Interviewer: The target is a TolC family protein from Thermoclostridium stercorarium: MKKKVYEFEKAKKDLYDAETDLEVSIRNAYNELLTASDALDLALRREELENSRFKTLEIKYNAGVISRRDMIDTEISLLARRQATLEAICDFNIKNDVLRNLIEFE

The starting design is an 88-residue minibinder: MSPSDSFRDLLRQLEELLEKRKEDGDDDDDQELIDELLQLFIKEAKRFFDLYEEGSKSSDPEEREEGERLLEYLPASLAAVIKAAEAQ

A model of the two together, with the target as the first chain:
Amino acid sequence: MKKKVYEFEKAKKDLYDAETDLEVSIRNAYNELLTASDALDLALRREELENSRFKTLEIKYNAGVISRRDMIDTEISLLARRQATLEAICDFNIKNDVLRNLIEFE
Amino acid sequence: MSPSDSFRDLLRQLEELLEKRKEDGDDDDDQELIDELLQLFIKEAKRFFDLYEEGSKSSDPEEREEGERLLEYLPASLAAVIKAAEAQ
């Protein structure tokens, strides 16, 4: 009788400890996802602005108003922004997958 | 391997990666966005290569130097994008 009660109370404690550890893991994964989401939003805003600037300078270049050097500088800047956005989206997806796997723990 | 060969090889790798991602299909809006941005990146990388090839053939030393700036940047950028996309 006492041995079965002890085994039951131990199992209850082990379950509580496992649930607590899972809650901490979910909270940490959620905070990392929020950080990645903010970084992605910033990257998208910066890329949008750079793309608009690129289109204006491309027109000026084709009209002979700006130099080939200026056009190359614009190309480098735009490509840097596209790279940053791709990296931010991929990081966001990784963080989202981590959180989803914790929530869908089966 | 020459810088232009390195660029062509990395660009081909990225094009193949995008084609494979599209063949696998997906119903996830986030994956479609990644593929759209990969397509734009590839388009701009090809434009960079065209500017390099144009500059490398010029009799003007300044145009050749401008082309070399692209070679310093572009392979590292392509490699970073491939690495990010492969992490998916």

Where do they meet?

Designer: Binder helices 2 and 3 lie along a helical stretch of the target. There, the target's I72, I76, L79, L86 and I89 form a hydrophobic strip, bordered by the charged R68, R69, D73, E75 and R82. All structures and binding changes here are computed, with no measurement to confirm them.

Interviewer: Call the best design so far the template. Does the variant with D30E and Y73R bind more tightly than the template does?

Designer: No, about as tightly in the prediction, so neither edit stays. The longer E30 reaches from a binder loop to the target's N93. Binder Y73 lies against the target's I76, L79 and A80 and hydrogen-bonds to the A80 backbone, whereas arginine only grazes I76. Gain and loss may offset each other.

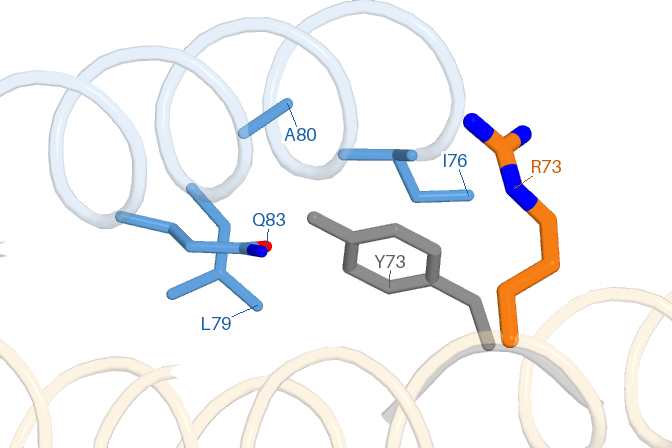
Y73R is shown with the old side chain gray, the new one orange, and target residues I76, L79, A80 and Q83 blue. The close-ups each come from a single predicted structure, whose polar contacts are dashed; a bond that most other predictions lack is treated as absent in the text.

Interviewer: How does binding shift, if at all, with F48L?

Designer: It is predicted to shift upward, and this variant becomes the template. From helix 2, both side chains contact the target's E75, I76 and L79, so the contacts don't explain the gain. Perhaps leucine fits this patch more comfortably than a rigid ring.

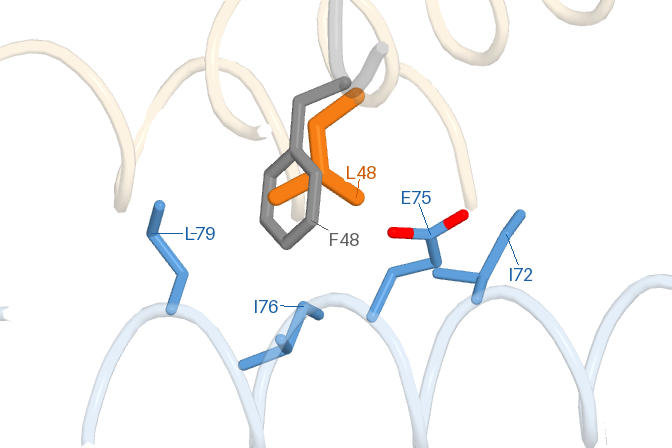
F48L is shown with target residues I72, E75, I76 and L79.

Interviewer: Does the R47F variant hold the target more tightly than the template?

Designer: No, modelled binding is weaker, so arginine stays. On helix 2, it rests against the target's F54 and forms a salt bridge with E75. Phenylalanine still touches E75 but cannot pair with its charge, which probably accounts for the loss.

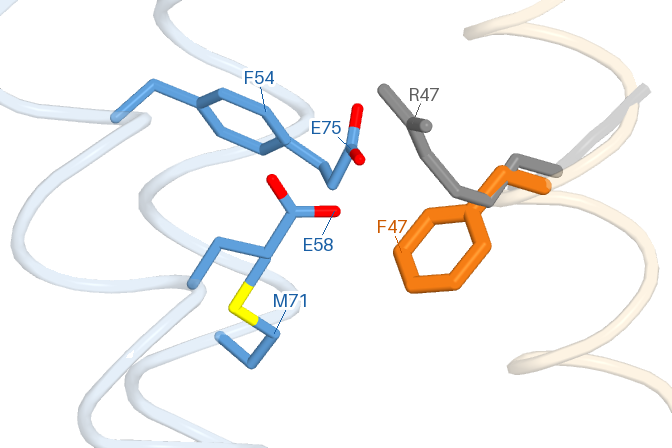
R47F is shown with target residues F54, E58, M71 and E75.

Interviewer: Were the binder to carry E44R and E66K, how would it fare?

Designer: Far worse than the template, by prediction, and both are dropped. Binder E44 pairs with the target's R82, and binder E66 with the target's R68 and R69. The new side chains find the target's E75 and D73 instead, but both put positive charge beside target arginines. Broken bridges and repulsion are likely causes, though neither edit is isolated.

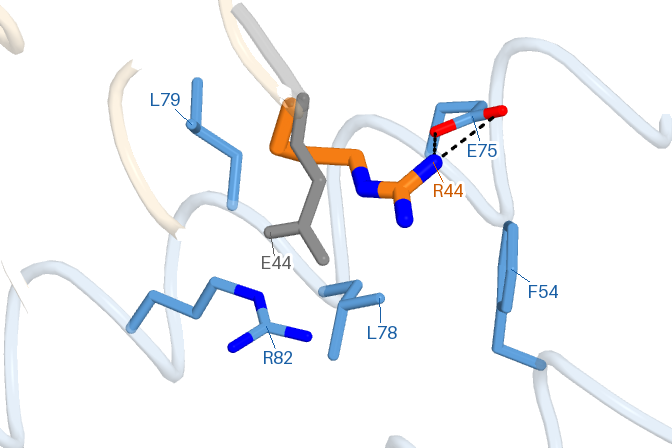
E44R is shown with target residues including E75, L78 and R82.

Interviewer: Is S77L predicted to be an improvement?

Designer: No, roughly equal, so serine remains. This helix 3 position exchanges a hydrogen bond to the target's Q83 for packing against L79 and Q83. With other contacts coming and going along helix 2, it looks like an even trade.

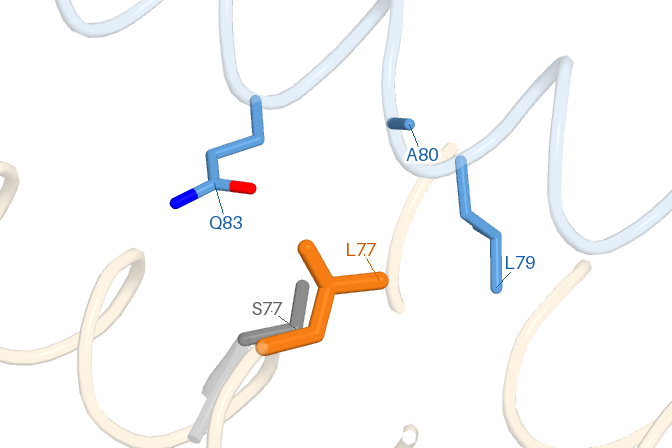
S77L is shown with target residues L79, A80 and Q83.

Interviewer: Does the variant with L70I and L74Q bind more tightly?

Designer: No, it is expected to bind about as tightly, and the template stands. On helix 3, isoleucine at 70 keeps the target's I72 but loses I76. Binder position 74 only skims the target as either leucine or glutamine, which may be why a polar residue is tolerated.

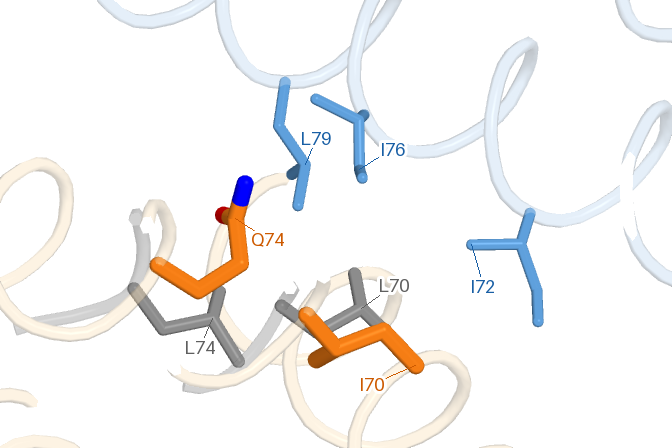
L70I and L74Q are shown with target residues I72, I76 and L79.

Interviewer: How does binding shift, if at all, with L48D and E63P?

Designer: Sharply downward in the prediction, so both are discarded. Aspartate gives up leucine's contacts with the target's E75 and I76 and scarcely reaches L79. Proline loses a glancing contact with the target's R68, and the binder as a whole moves. A charge facing the hydrophobic strip is probably costly, but proline could also disturb helix 3.

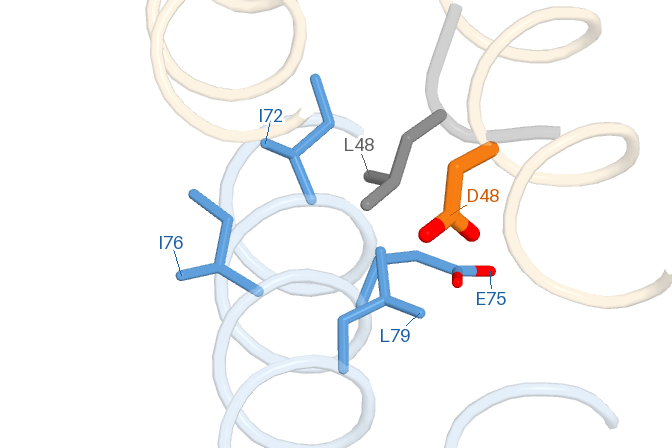
L48D is shown with target residues I72, E75, I76 and L79.

Interviewer: With L37E and Q88M, does the binder hold the target more tightly?

Designer: Yes, computed binding is tighter, and both edits join the template. In the binder's tail, methionine replaces glutamine's hydrogen bonds to the target's N93 and C90 backbone with packing against I89 and C90. Binder E37 keeps leucine's contacts with the target's T85 and L86, although it sits near the like-charged E47. Added hydrophobic contact may outweigh that repulsion, but the credit belongs to the pair.

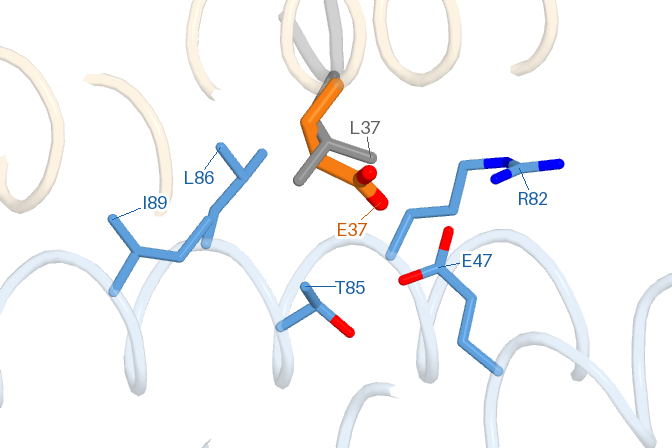
L37E is shown with target residues E47, R82, T85, L86 and I89.

Interviewer: Were the binder to carry I34L, how would it fare?

Designer: Better, according to the prediction, making this the new template. Both isomers touch the target's I89 from helix 2. With leucine, binder E37 also reaches I89, while binder M88 moves from I89 to the target's N93. The different branching may let these neighbours settle better.

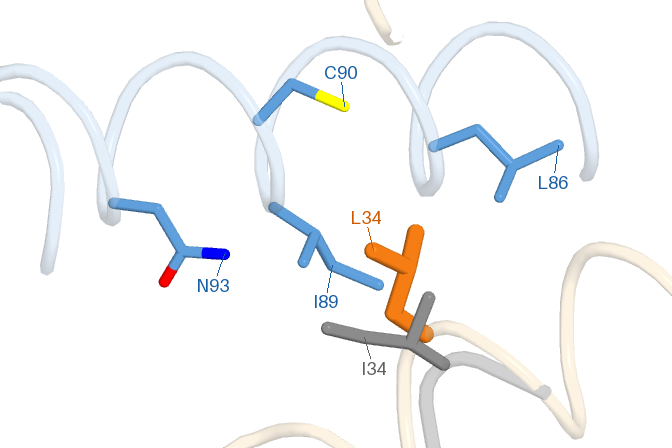
I34L is shown with target residues L86, I89, C90 and N93.

Interviewer: Is A84F predicted to improve on that?

Designer: No, it is a step backward, and alanine stays. From helix 3, alanine meets the target's E87 and C90. The ring adds L86, but binder F41 loses the target's Q83. I infer that bulk here disturbs the close fit between the helices.

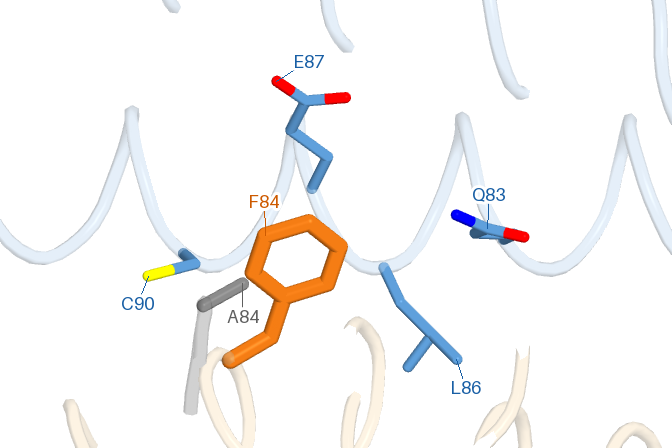
A84F is shown with target residues Q83, L86, E87 and C90.

Interviewer: Does the D9S variant bind more tightly than the template?

Designer: No, just about as tightly in the model, so it is set aside. Position 9 is on binder helix 1, where neither side chain makes lasting contact with the target.

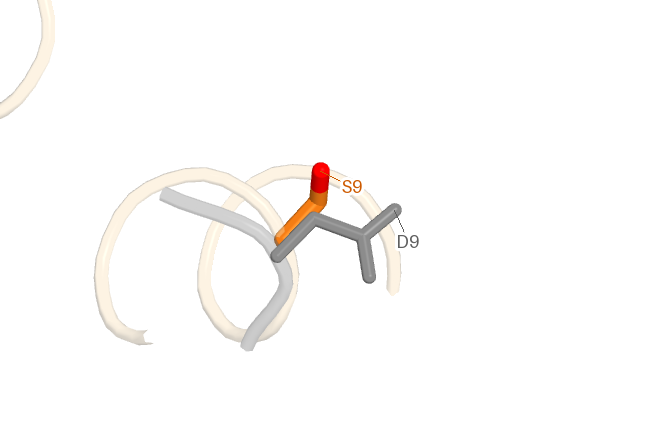
D9S is shown with no target residue near enough to draw.

Interviewer: What shift in binding, if any, comes with E66D?

Designer: Essentially none is predicted, and glutamate remains. The shorter aspartate lets go of the target's R68 and I72 but forms a salt bridge with the target's R69, as binder E62 and E65 now do too. This basic patch seems to accept several arrangements of acids.

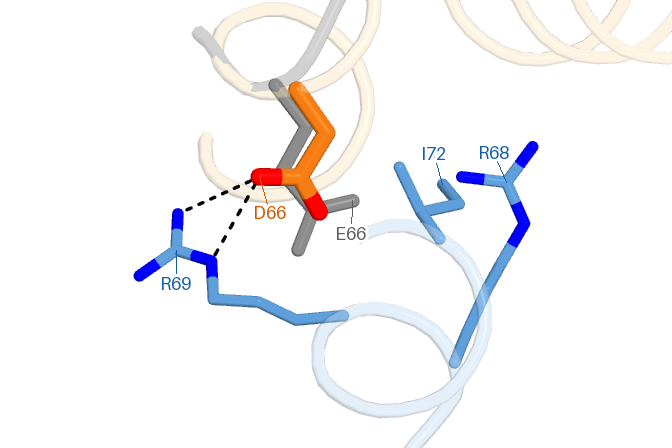
E66D is shown with target residues R68, R69 and I72.

Interviewer: Does the variant with S6E and L40E hold the target more tightly?

Designer: No, computed binding is essentially unchanged, and neither is kept. Binder position 6 has no stable target contact either way. Glutamate at 40 lies against the target's R82 as leucine does, and binder E37 gains a salt bridge to it, while binder F41 loses touch with it. These changes may balance.

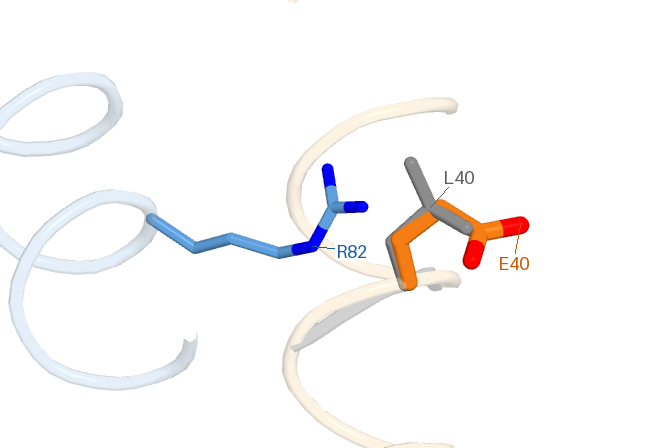
L40E is shown with target residue R82.

Interviewer: Were the binder to carry L34F and G55E, how would it compare?

Designer: It is expected to be on par, so the template holds. On helix 2, phenylalanine adds the target's L86 and C90 to I89, and glutamate turns glycine's faint contact with the target's R68 into a salt bridge. However, binder L51 loses its backbone hydrogen bond to R68, and binder E44 and R47 lose some packing, possibly cancelling the gains.

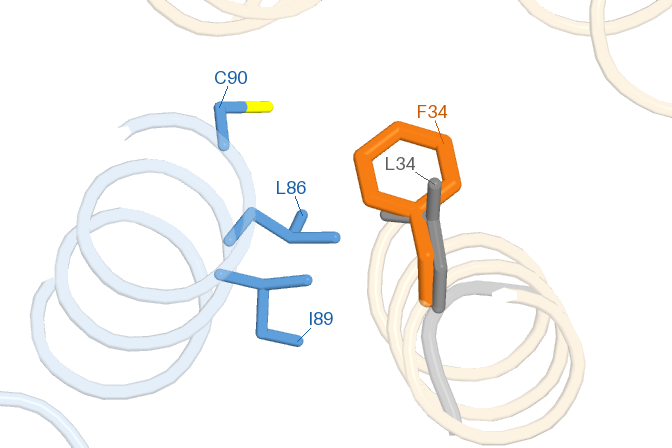
L34F is shown with target residues L86, I89 and C90.

Interviewer: Is L51Q predicted to be an improvement?

Designer: No, roughly equal, and leucine stays. The backbone hydrogen bond to the target's R68 survives the swap. Glutamine adds a hydrogen bond to the target's E75, but binder R47 loses its packing there, so the net gain may be negligible.

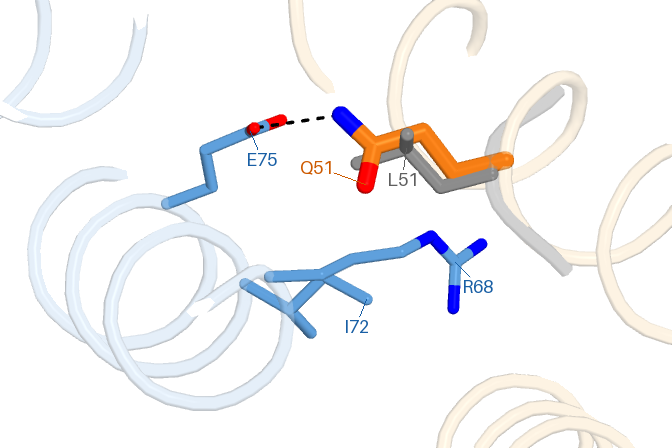
L51Q is shown with target residues R68, I72 and E75.

Interviewer: Does the variant with D28N and A87L bind more tightly?

Designer: No, predicted binding is about the same, and neither is adopted. Binder loop position 28 has no settled target contact, and position 87 on helix 3 only brushes the target's I94, even as leucine.

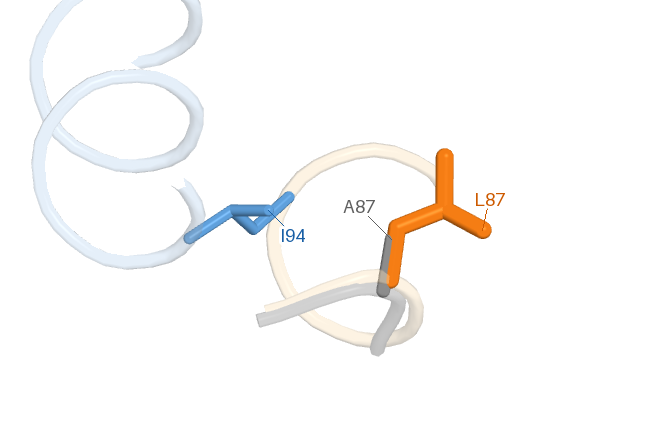
A87L is shown with target residue I94.

Interviewer: Which design comes out best overall?

Designer: The one carrying I34L, L37E, F48L and Q88M. It is predicted to bind far better than the start, with a confidently modelled interface. Its sequence is: MSPSDSFRDLLRQLEELLEKRKEDGDDDDDQELLDEELQLFIKEAKRLFDLYEEGSKSSDPEEREEGERLLEYLPASLAAVIKAAEAM

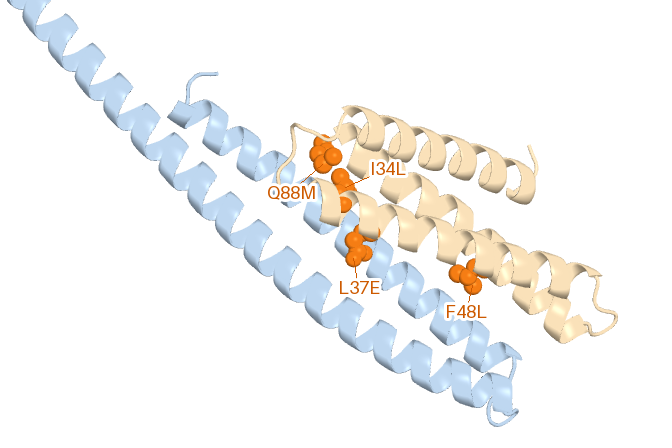
The final complex shows the target in pale blue and the binder in pale orange, with the I34L, L37E, F48L and Q88M side chains as orange spheres.

Interviewer: So what does this target want from a binder?

Designer: The predictions favor well-fitting nonpolar side chains along its hydrophobic strip: leucine at binder position 48 against the target's I76 and L79, leucine at 34 against I89, and a small alanine at 84. Methionine at 88 is favored together with glutamate at 37. Binder L38, F41, L70, Y73 and V81 also cover the strip, though no variant tests any of them alone.

Along the edges, they favor complementary charges: binder E44 facing the target's R82, binder R47 facing E75, and either acid at 66 facing the target's R68 and R69. They disfavor phenylalanine at 47 or 84, reversing the charges at 44 and 66 together, and combining aspartate at 48 with proline at 63. Extra contacts alone do not reliably improve predicted binding, so look for a fit that preserves the neighbouring packing and charge pairs.